A tryptophan on one of the target's helices is the landmark of this binding site, with a second tryptophan and a pair of tyrosines in the surrounding loops. The target is a low molecular weight phosphotyrosine protein phosphatase from an arthropod, and our binder is a helical miniprotein of 63 residues. Every structure and effect here is a computed prediction, with no experiment to confirm it.

The target's sequence is MSNTKKKALFICLGNICRSPIAEGVFQKTVNDLNLGDEWEIDSAAIGGWHVGNPPDWRALDTLKKHNVPYNNHARQITAADFNYYDYIFGMDEANMKDLNKRAPKDSKAKLLLFGDFDPQGDRIIRDPYYDSDSKGFEKCYEQSVRCSKGFLEHIQKEEK

The binder starts out as SLTPEQEKKLAKLMKAYLKRLKADVKLMKKALENGDDPVAVYNKYKIILNPPTHFPIMLHIVQ

Folding the sequences together gives this model.
């Protein structure tokens, strides 16, 4: 009984733009469905450049505007994560390449492109870091909402 | 040693970074003129203010 929760980890390059939005949105989505007690959710980075930093202010503003609570800080993915989490989501193909390269041979986690669960087929959650406005962050939020719901529908089908 | 294509992509990323930096500095100036707490302003924008941190990230992206 020690860990009956499903465990999801959201990954992007730096863990300050995309994966914080995906983490916050997925947590809110499961909470809104009364599934919050069934999930453990976190995010991490491929690279260590931003470890300890909060998200980009545009990511925090986007989450706040949509009433999504968030209070996490950047960390780097570890080898242990690949055997702790059931699902590890990348945001784009470069993330998936890095995840596959890093996964230990005994990895338990399913490595998934988060955008594959978007019913609108918008498979890539683009890195908005070097944008000069917040539009890419709003799009990431919208994609994260759709992908969270699409993934949970997928999981419910597999359980039945 | 970057390829010419990688150098071109890097230059585009550096220009995008500079454009974003200018935009965020303008917001910081406005916040300070409005009397916002300088420590809070620094903490909000500190990530973009450190060019040496961003160059290795850009190199990772283009390689």
């Amino acid at each position: 009984m020690s860990n009956t929760k499903k465990k999801a980890l959201f990954i992007c390059l730096g863990n300050i733009c995309r994966s914080p939005i995906a983490e916050g949105v997925f947590q809110k989505t499961v909470n809104d469905l009364n599934l919050g007690d069934e999930w453990e959710i976190d995010s991490a980075a491929i690279g260590g450049w931003h470890v300890g930093n909060p998200p980009d202010w545009r990511a925090l503003d986007t989450l706040k505007k949509h009433n999504v609570p968030y209070n996490n800080h950047a960390r780097q993915i570890t080898a242990a994560d690949f055997n702790y989490y059931d699902y590890i989501f990348g945001m784009d193909e470069a993330n998936m390449k890095d995840l596959n390269k890093r996964a230990p041979k005994d990895s338990k986690a399913k490595l998934l492109l988060f955008g594959d669960f978007d019913p609108q087929g918008d498979r890539i959650i683009r890195d908005p870091y070097y944008d000069s406005d917040s539009k890419g962050f709003e799009k990431c939020y919208e994609q994260s909402v759709r992908c969270s719901k699409g993934f949970l529908e997928h999981i419910q089908k597999e359980e039945k | 040693s970057l390829t010419p294509e990688q150098e071109k992509k890097l230059a585009k990323l550096m220009k995008a970074y500079l454009k974003r930096l200018k935009a965020d500095v303008k917001l910081m100036k406005k916040a300070l003129e409005n009397g916002d707490d300088p420590v809070a302003v620094y903490n909000k924008y500190k990530i973009i203010l450190n060019p040496p941190t961003h160059f290795p990230i850009m190199l990772h992206i283009v390689q």

The binder's first helix lies along the target's Trp57, Tyr130 and Ser132, its second meets Trp57 and Tyr129, and its third reaches Leu13, Trp49 and both tyrosines. Each step mutates the binder and compares the result with the incumbent, the best design so far.

We begin with Tyr17Arg, and predicted binding is essentially unchanged. Arginine rests against the target's Tyr130 as the tyrosine did, so its long side chain may be a fair substitute for the ring. Elsewhere, the binder's His60 gains a hydrogen bond to the target's Asp98, while Ile47 and Ile48 on its second helix lose some packing. The starting design stays.

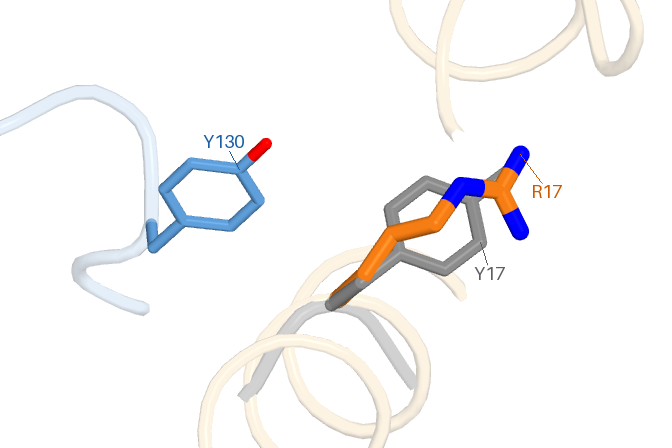
Tyr17Arg beside the target's Tyr130, with the old side chain gray, the new one orange and target residues blue, as in all the close-ups. In every panel, a dashed line is a polar contact in that particular model; some don't hold up in repeat predictions, and the text doesn't count them.

Next come Lys44Gln and Ile57Met, and the modelled interface deteriorates. Gln44 still lies on the target's Trp57. On the third helix, methionine keeps the target's Trp49 and trades His50 for Leu13, Tyr129 and Tyr130. But the binder's Asp24 loses its hydrogen bond to Trp57, and its Lys19 leaves the target's Ser132. Wider reach at one position need not help the whole, and we keep neither mutation.

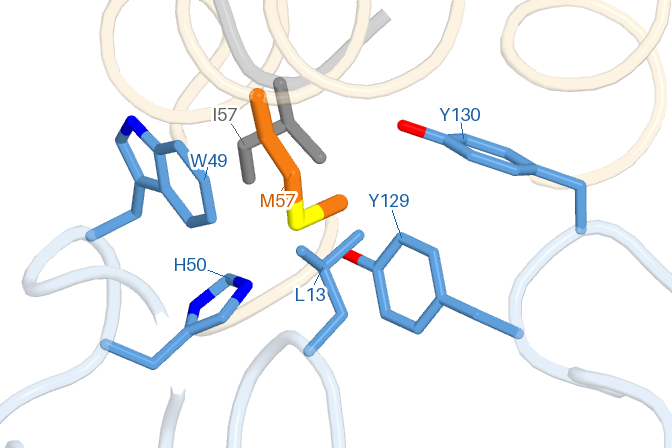
Ile57Met with the target's Leu13, Trp49, His50, Tyr129 and Tyr130.

Ile47Val with His54Gly is predicted to weaken binding. Valine keeps the contacts with the target's Ile16 and Asn53 and adds Asp56, but glycine has no side chain to replace the histidine's hydrogen bond and packing with Tyr129. The binder shifts, and its third helix loses contacts with the target's Trp49 and Leu13. The missing link to Tyr129 is a plausible cause, though the valine may contribute.

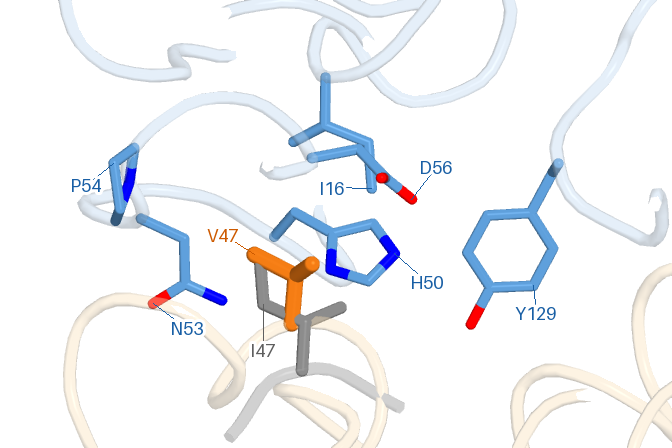
Ile47Val with the target's Ile16, His50, Asn53, Pro54, Asp56 and Tyr129.

With Arg20Ile and Tyr45Ile, predicted binding is far weaker. The binder can no longer be placed with confidence, so we can only ask what was removed. Arg20 made a salt bridge with the target's Asp56 and a hydrogen bond to the backbone of Tyr129, while Tyr45 lay against Trp57. Isoleucine offers neither charge nor ring, and either loss could matter.

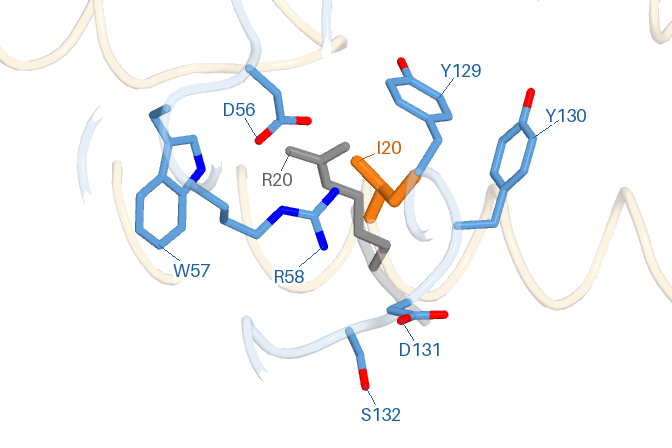
Arg20Ile, laid onto the earlier design's pose, with the target's Asp56, Trp57, Arg58 and Tyr129 through Ser132.

Now take His54Asn and His60Tyr, for which the predicted effect is positive. Asparagine preserves the hydrogen bond and packing with the target's Tyr129. Tyrosine keeps a ring against the target's Leu13 and Trp49 and adds a hydrogen bond to Asp98. Its longer reach and hydroxyl tip offer a likely explanation, though the mutations are not tested apart. Both enter the new incumbent.

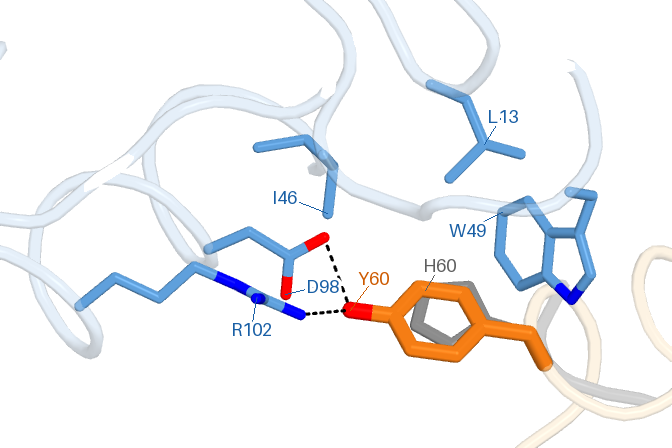
His60Tyr with the target's Leu13, Ile46, Trp49, Asp98 and Arg102.

Ala16Pro and Arg20Glu together are predicted to weaken binding greatly, leaving no reliable pose. The alanine only grazed the target's Tyr130, but proline lacks the backbone hydrogen that a helix needs. Glutamate puts a negative charge where arginine paired with the target's Asp56. A distorted first helix or charge repulsion could each account for the result.

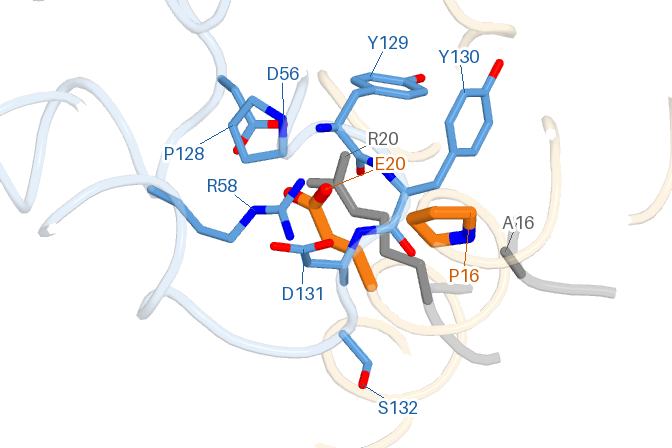
Arg20Glu and Ala16Pro, laid onto the earlier design's pose, with the target's Asp56, Arg58 and Pro128 through Ser132.

The next step is Pro56Lys, and the modelled interface improves. The contacts do not explain why: both residues merely brush the target's Trp49, and the binder's neighboring Ile57 actually loses its contact with the target's His50. Perhaps the third helix sits better without this proline. Lys56 is carried forward.

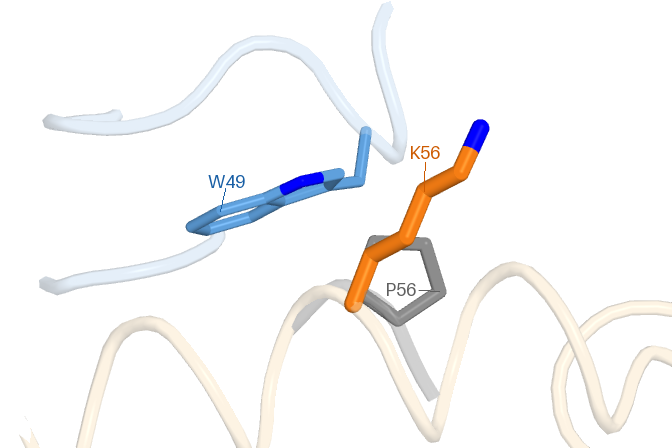
Pro56Lys beside the target's Trp49.

For Tyr17Leu with Asn54Tyr, the predicted effect is strongly negative. Leucine still touches the target's Tyr130. The new tyrosine packs against both Tyr129 and Tyr130, and its backbone bonds to the latter, but the asparagine's hydrogen bond to Tyr129 is gone. The binder's Ile47 also comes away from that ring. Added bulk may be a poor exchange for the bond, although the leucine could share the blame.

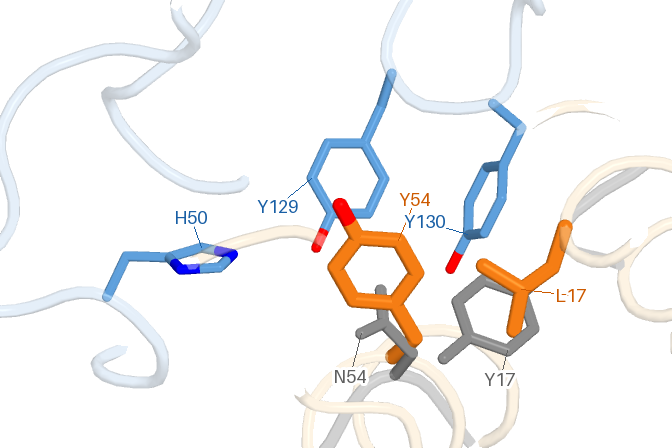
Asn54Tyr and Tyr17Leu with the target's His50, Tyr129 and Tyr130.

We turn to Lys19Leu and Tyr45Pro, where the modelled interface deteriorates sharply. No dependable arrangement of the complex emerges. Lysine had rested on the target's Ser132 and tyrosine on its Trp57. Proline removes that ring contact and may disrupt the second helix, making it the likelier culprit, but the pair cannot settle the matter.

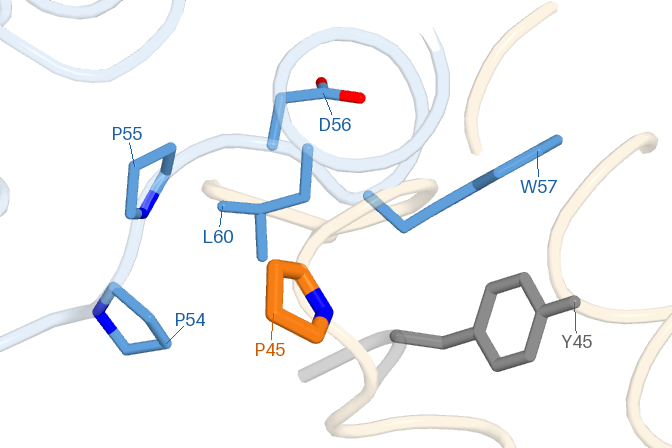
Tyr45Pro, laid onto the earlier design's pose, with the target's Pro54, Pro55, Asp56, Trp57 and Leu60.

Leu13Tyr and Tyr60Arg leave predicted binding about where it was. The binder's Tyr13 makes fuller contact with the target's Tyr130 than leucine did. Arg60 keeps the target's Trp49 and forms a salt bridge with Asp98, but gives up packing against Leu13 and Ile46 and a hydrogen bond to Arg102. Gains and losses may cancel, and the incumbent stands.

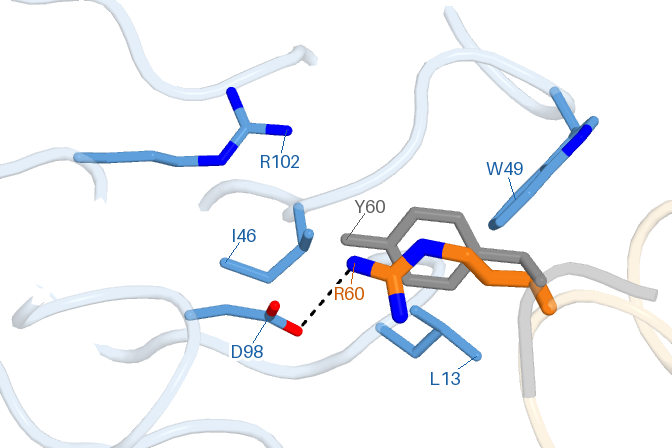
Tyr60Arg with the target's Leu13, Ile46, Trp49, Asp98 and Arg102.

Predicted binding is weaker with Lys19Thr and Ile48Phe. The short threonine hardly reaches the target's Ser132, where lysine made good contact. Phenylalanine spreads from the target's Tyr129 onto Tyr130 as well. Either that extra contact fails to make up for the loss, or the larger ring is itself a poorer fit.

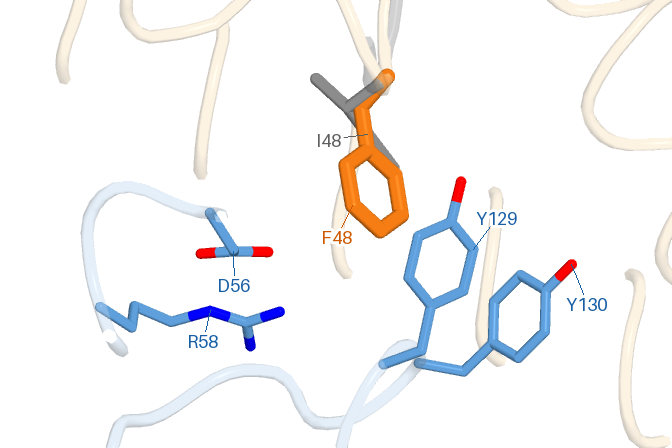
Ile48Phe with the target's Asp56, Arg58, Tyr129 and Tyr130.

Then come Asp24Thr and Ile48Val, with a negative predicted effect. In this incumbent, aspartate only skims the target's Trp57, and threonine makes no lasting contact at all. Valine, a carbon shorter than isoleucine, nearly loses the target's Tyr129, and the binder's Lys19 slips off Ser132. Both new side chains seem to fall short of their partners.

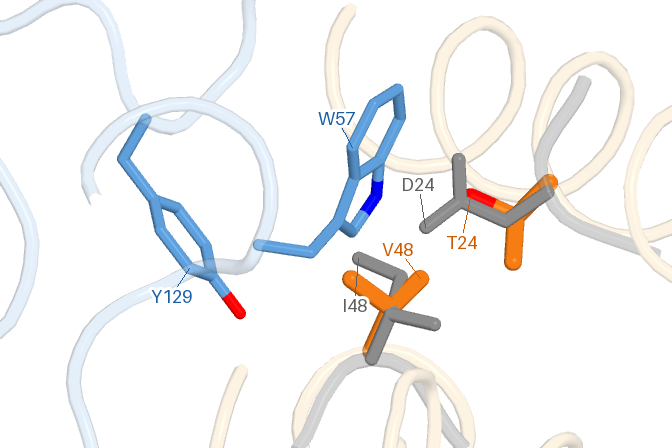
Ile48Val and Asp24Thr with the target's Trp57 and Tyr129.

Ala23Lys, on its own, has a roughly neutral predicted effect. Lysine lies against the target's Ser132, which alanine scarcely reached. Touching this small polar loop residue apparently adds little, so alanine stays.

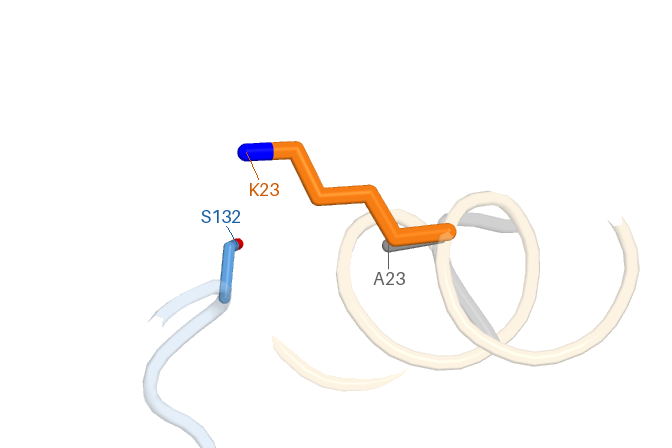
Ala23Lys beside the target's Ser132.

Under Ile48Leu and Tyr60Gln, predicted binding is much weaker. Leucine still packs against the target's Tyr129, though the binder's Asn54 no longer does. Glutamine retains only the target's Trp49, losing Leu13, Ile46 and the hydrogen bonds to Asp98 and Arg102. Unlike arginine, it brings no salt bridge in return, which may explain the difference, although leucine's altered shape could also count.

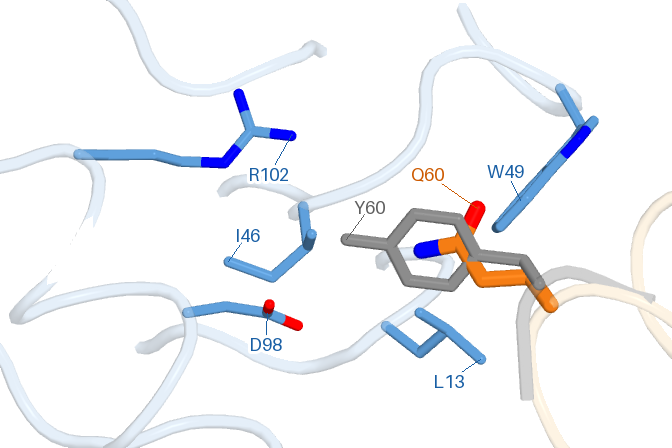
Tyr60Gln with the target's Leu13, Ile46, Trp49, Asp98 and Arg102.

Ala23Lys returns alongside Asp24Glu, and the pair is predicted to strengthen binding. Glutamate, one carbon longer than aspartate, makes a hydrogen bond to the target's Trp57, and lysine now bonds to the backbone of Ser132. The binder's Ile47 loses contact with the target's Asn53. Since lysine alone changed little, the gain appears to need the glutamate. Both join the incumbent.

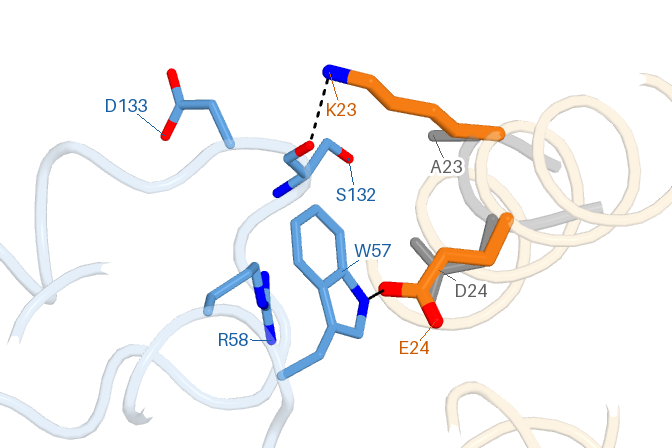
Ala23Lys and Asp24Glu with the target's Trp57, Arg58, Ser132 and Asp133.

With Leu27Gln and Ile48Met, the modelled interface deteriorates. Leucine gave the target's Trp57 a nonpolar surface to lie against, and polar glutamine all but loses that contact. Methionine reaches both of the target's tyrosines, as phenylalanine did, again with no net benefit. The loss at Trp57 may be responsible, or the flexible methionine may fit less well.

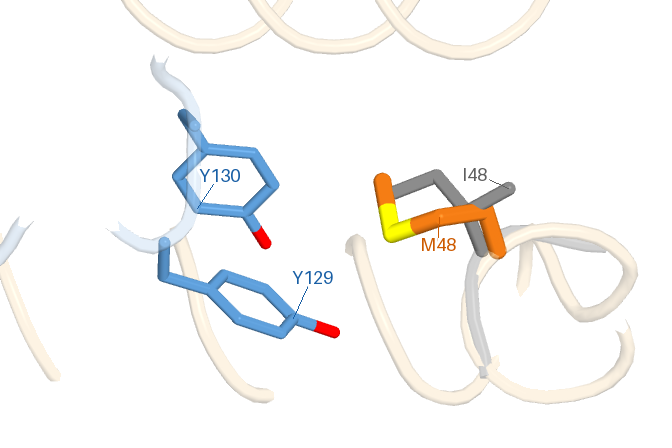
Ile48Met with the target's Tyr129 and Tyr130.

Consider Arg20His with Lys44Glu, whose predicted effect is heavily negative. Histidine makes hydrogen bonds to the target's Arg58 and the backbones of Tyr129 and Asp131, yet the salt bridge to Asp56 disappears. Glu44 still lies on the target's Trp57, with its charge reversed. Both mutations remove positive charge near Asp56 or its neighbor Trp57, and the new hydrogen bonds seem unable to compensate.

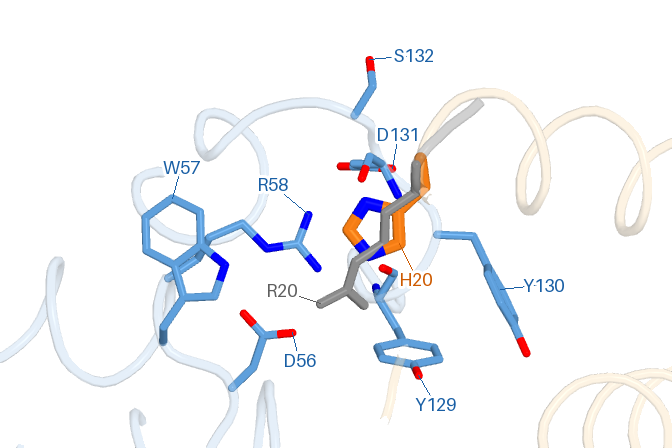
Arg20His with the target's Asp56, Trp57, Arg58 and Tyr129 through Ser132.

Lys23Ser leaves the modelled interface about as good as before. Serine gives up the hydrogen bond to the backbone of the target's Ser132 and only just touches that residue. That this costs so little suggests Glu24 supplied most of the pair's earlier gain. The incumbent keeps its lysine.

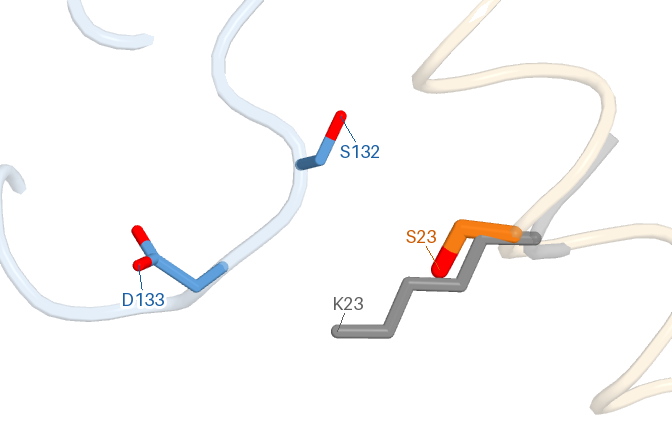
Lys23Ser with the target's Ser132 and Asp133.

The best design overall therefore carries Ala23Lys, Asp24Glu, His54Asn, Pro56Lys and His60Tyr. Its modelled interface is confident, and its predicted binding is far stronger than at the start.

Its sequence is SLTPEQEKKLAKLMKAYLKRLKKEVKLMKKALENGDDPVAVYNKYKIILNPPTNFKIMLYIVQ

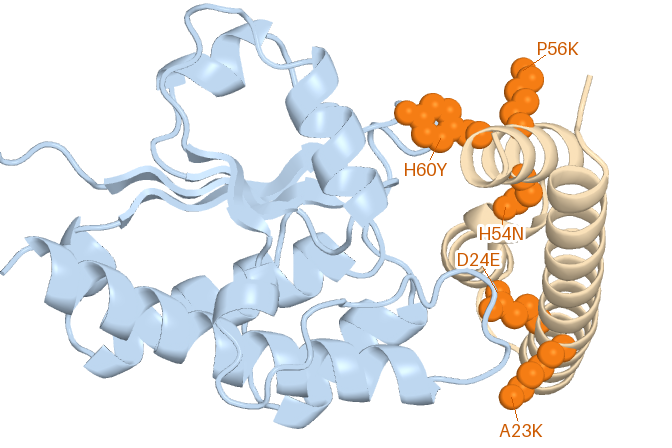
The whole final complex, with the target pale blue, the binder pale orange and the side chains that differ from the start as orange spheres.

So what does this target want? Many of the clues come from paired mutations, but the predictions favor arginine at binder position 20, bridging the target's Asp56 and the backbone of Tyr129. Around the target's Trp57, they favor a glutamate at 24 long enough for a hydrogen bond, with the binder's Leu27, Lys44 and Tyr45 providing packing. Against the target's Tyr129, they favor isoleucine at 48 and a modest hydrogen-bonding side chain such as asparagine at 54. At 60, they favor tyrosine, which spans the target's Leu13, Ile46 and Trp49 and reaches Asp98, though arginine may also serve. Lysine is preferred to proline at 56, for reasons the contacts leave open, while 23 tolerates several residues and 17 accepts arginine.

The predictions argue against giving up Arg20 or Tyr45, putting proline into the first two helices, or losing the hydrogen bond from position 54 to the target's Tyr129. Nor do they reward simply touching more of the two tyrosines. They favor keeping the polar links to the target's Asp56, Tyr129 and Asp98, adding one to Trp57, and holding on to the packing around them.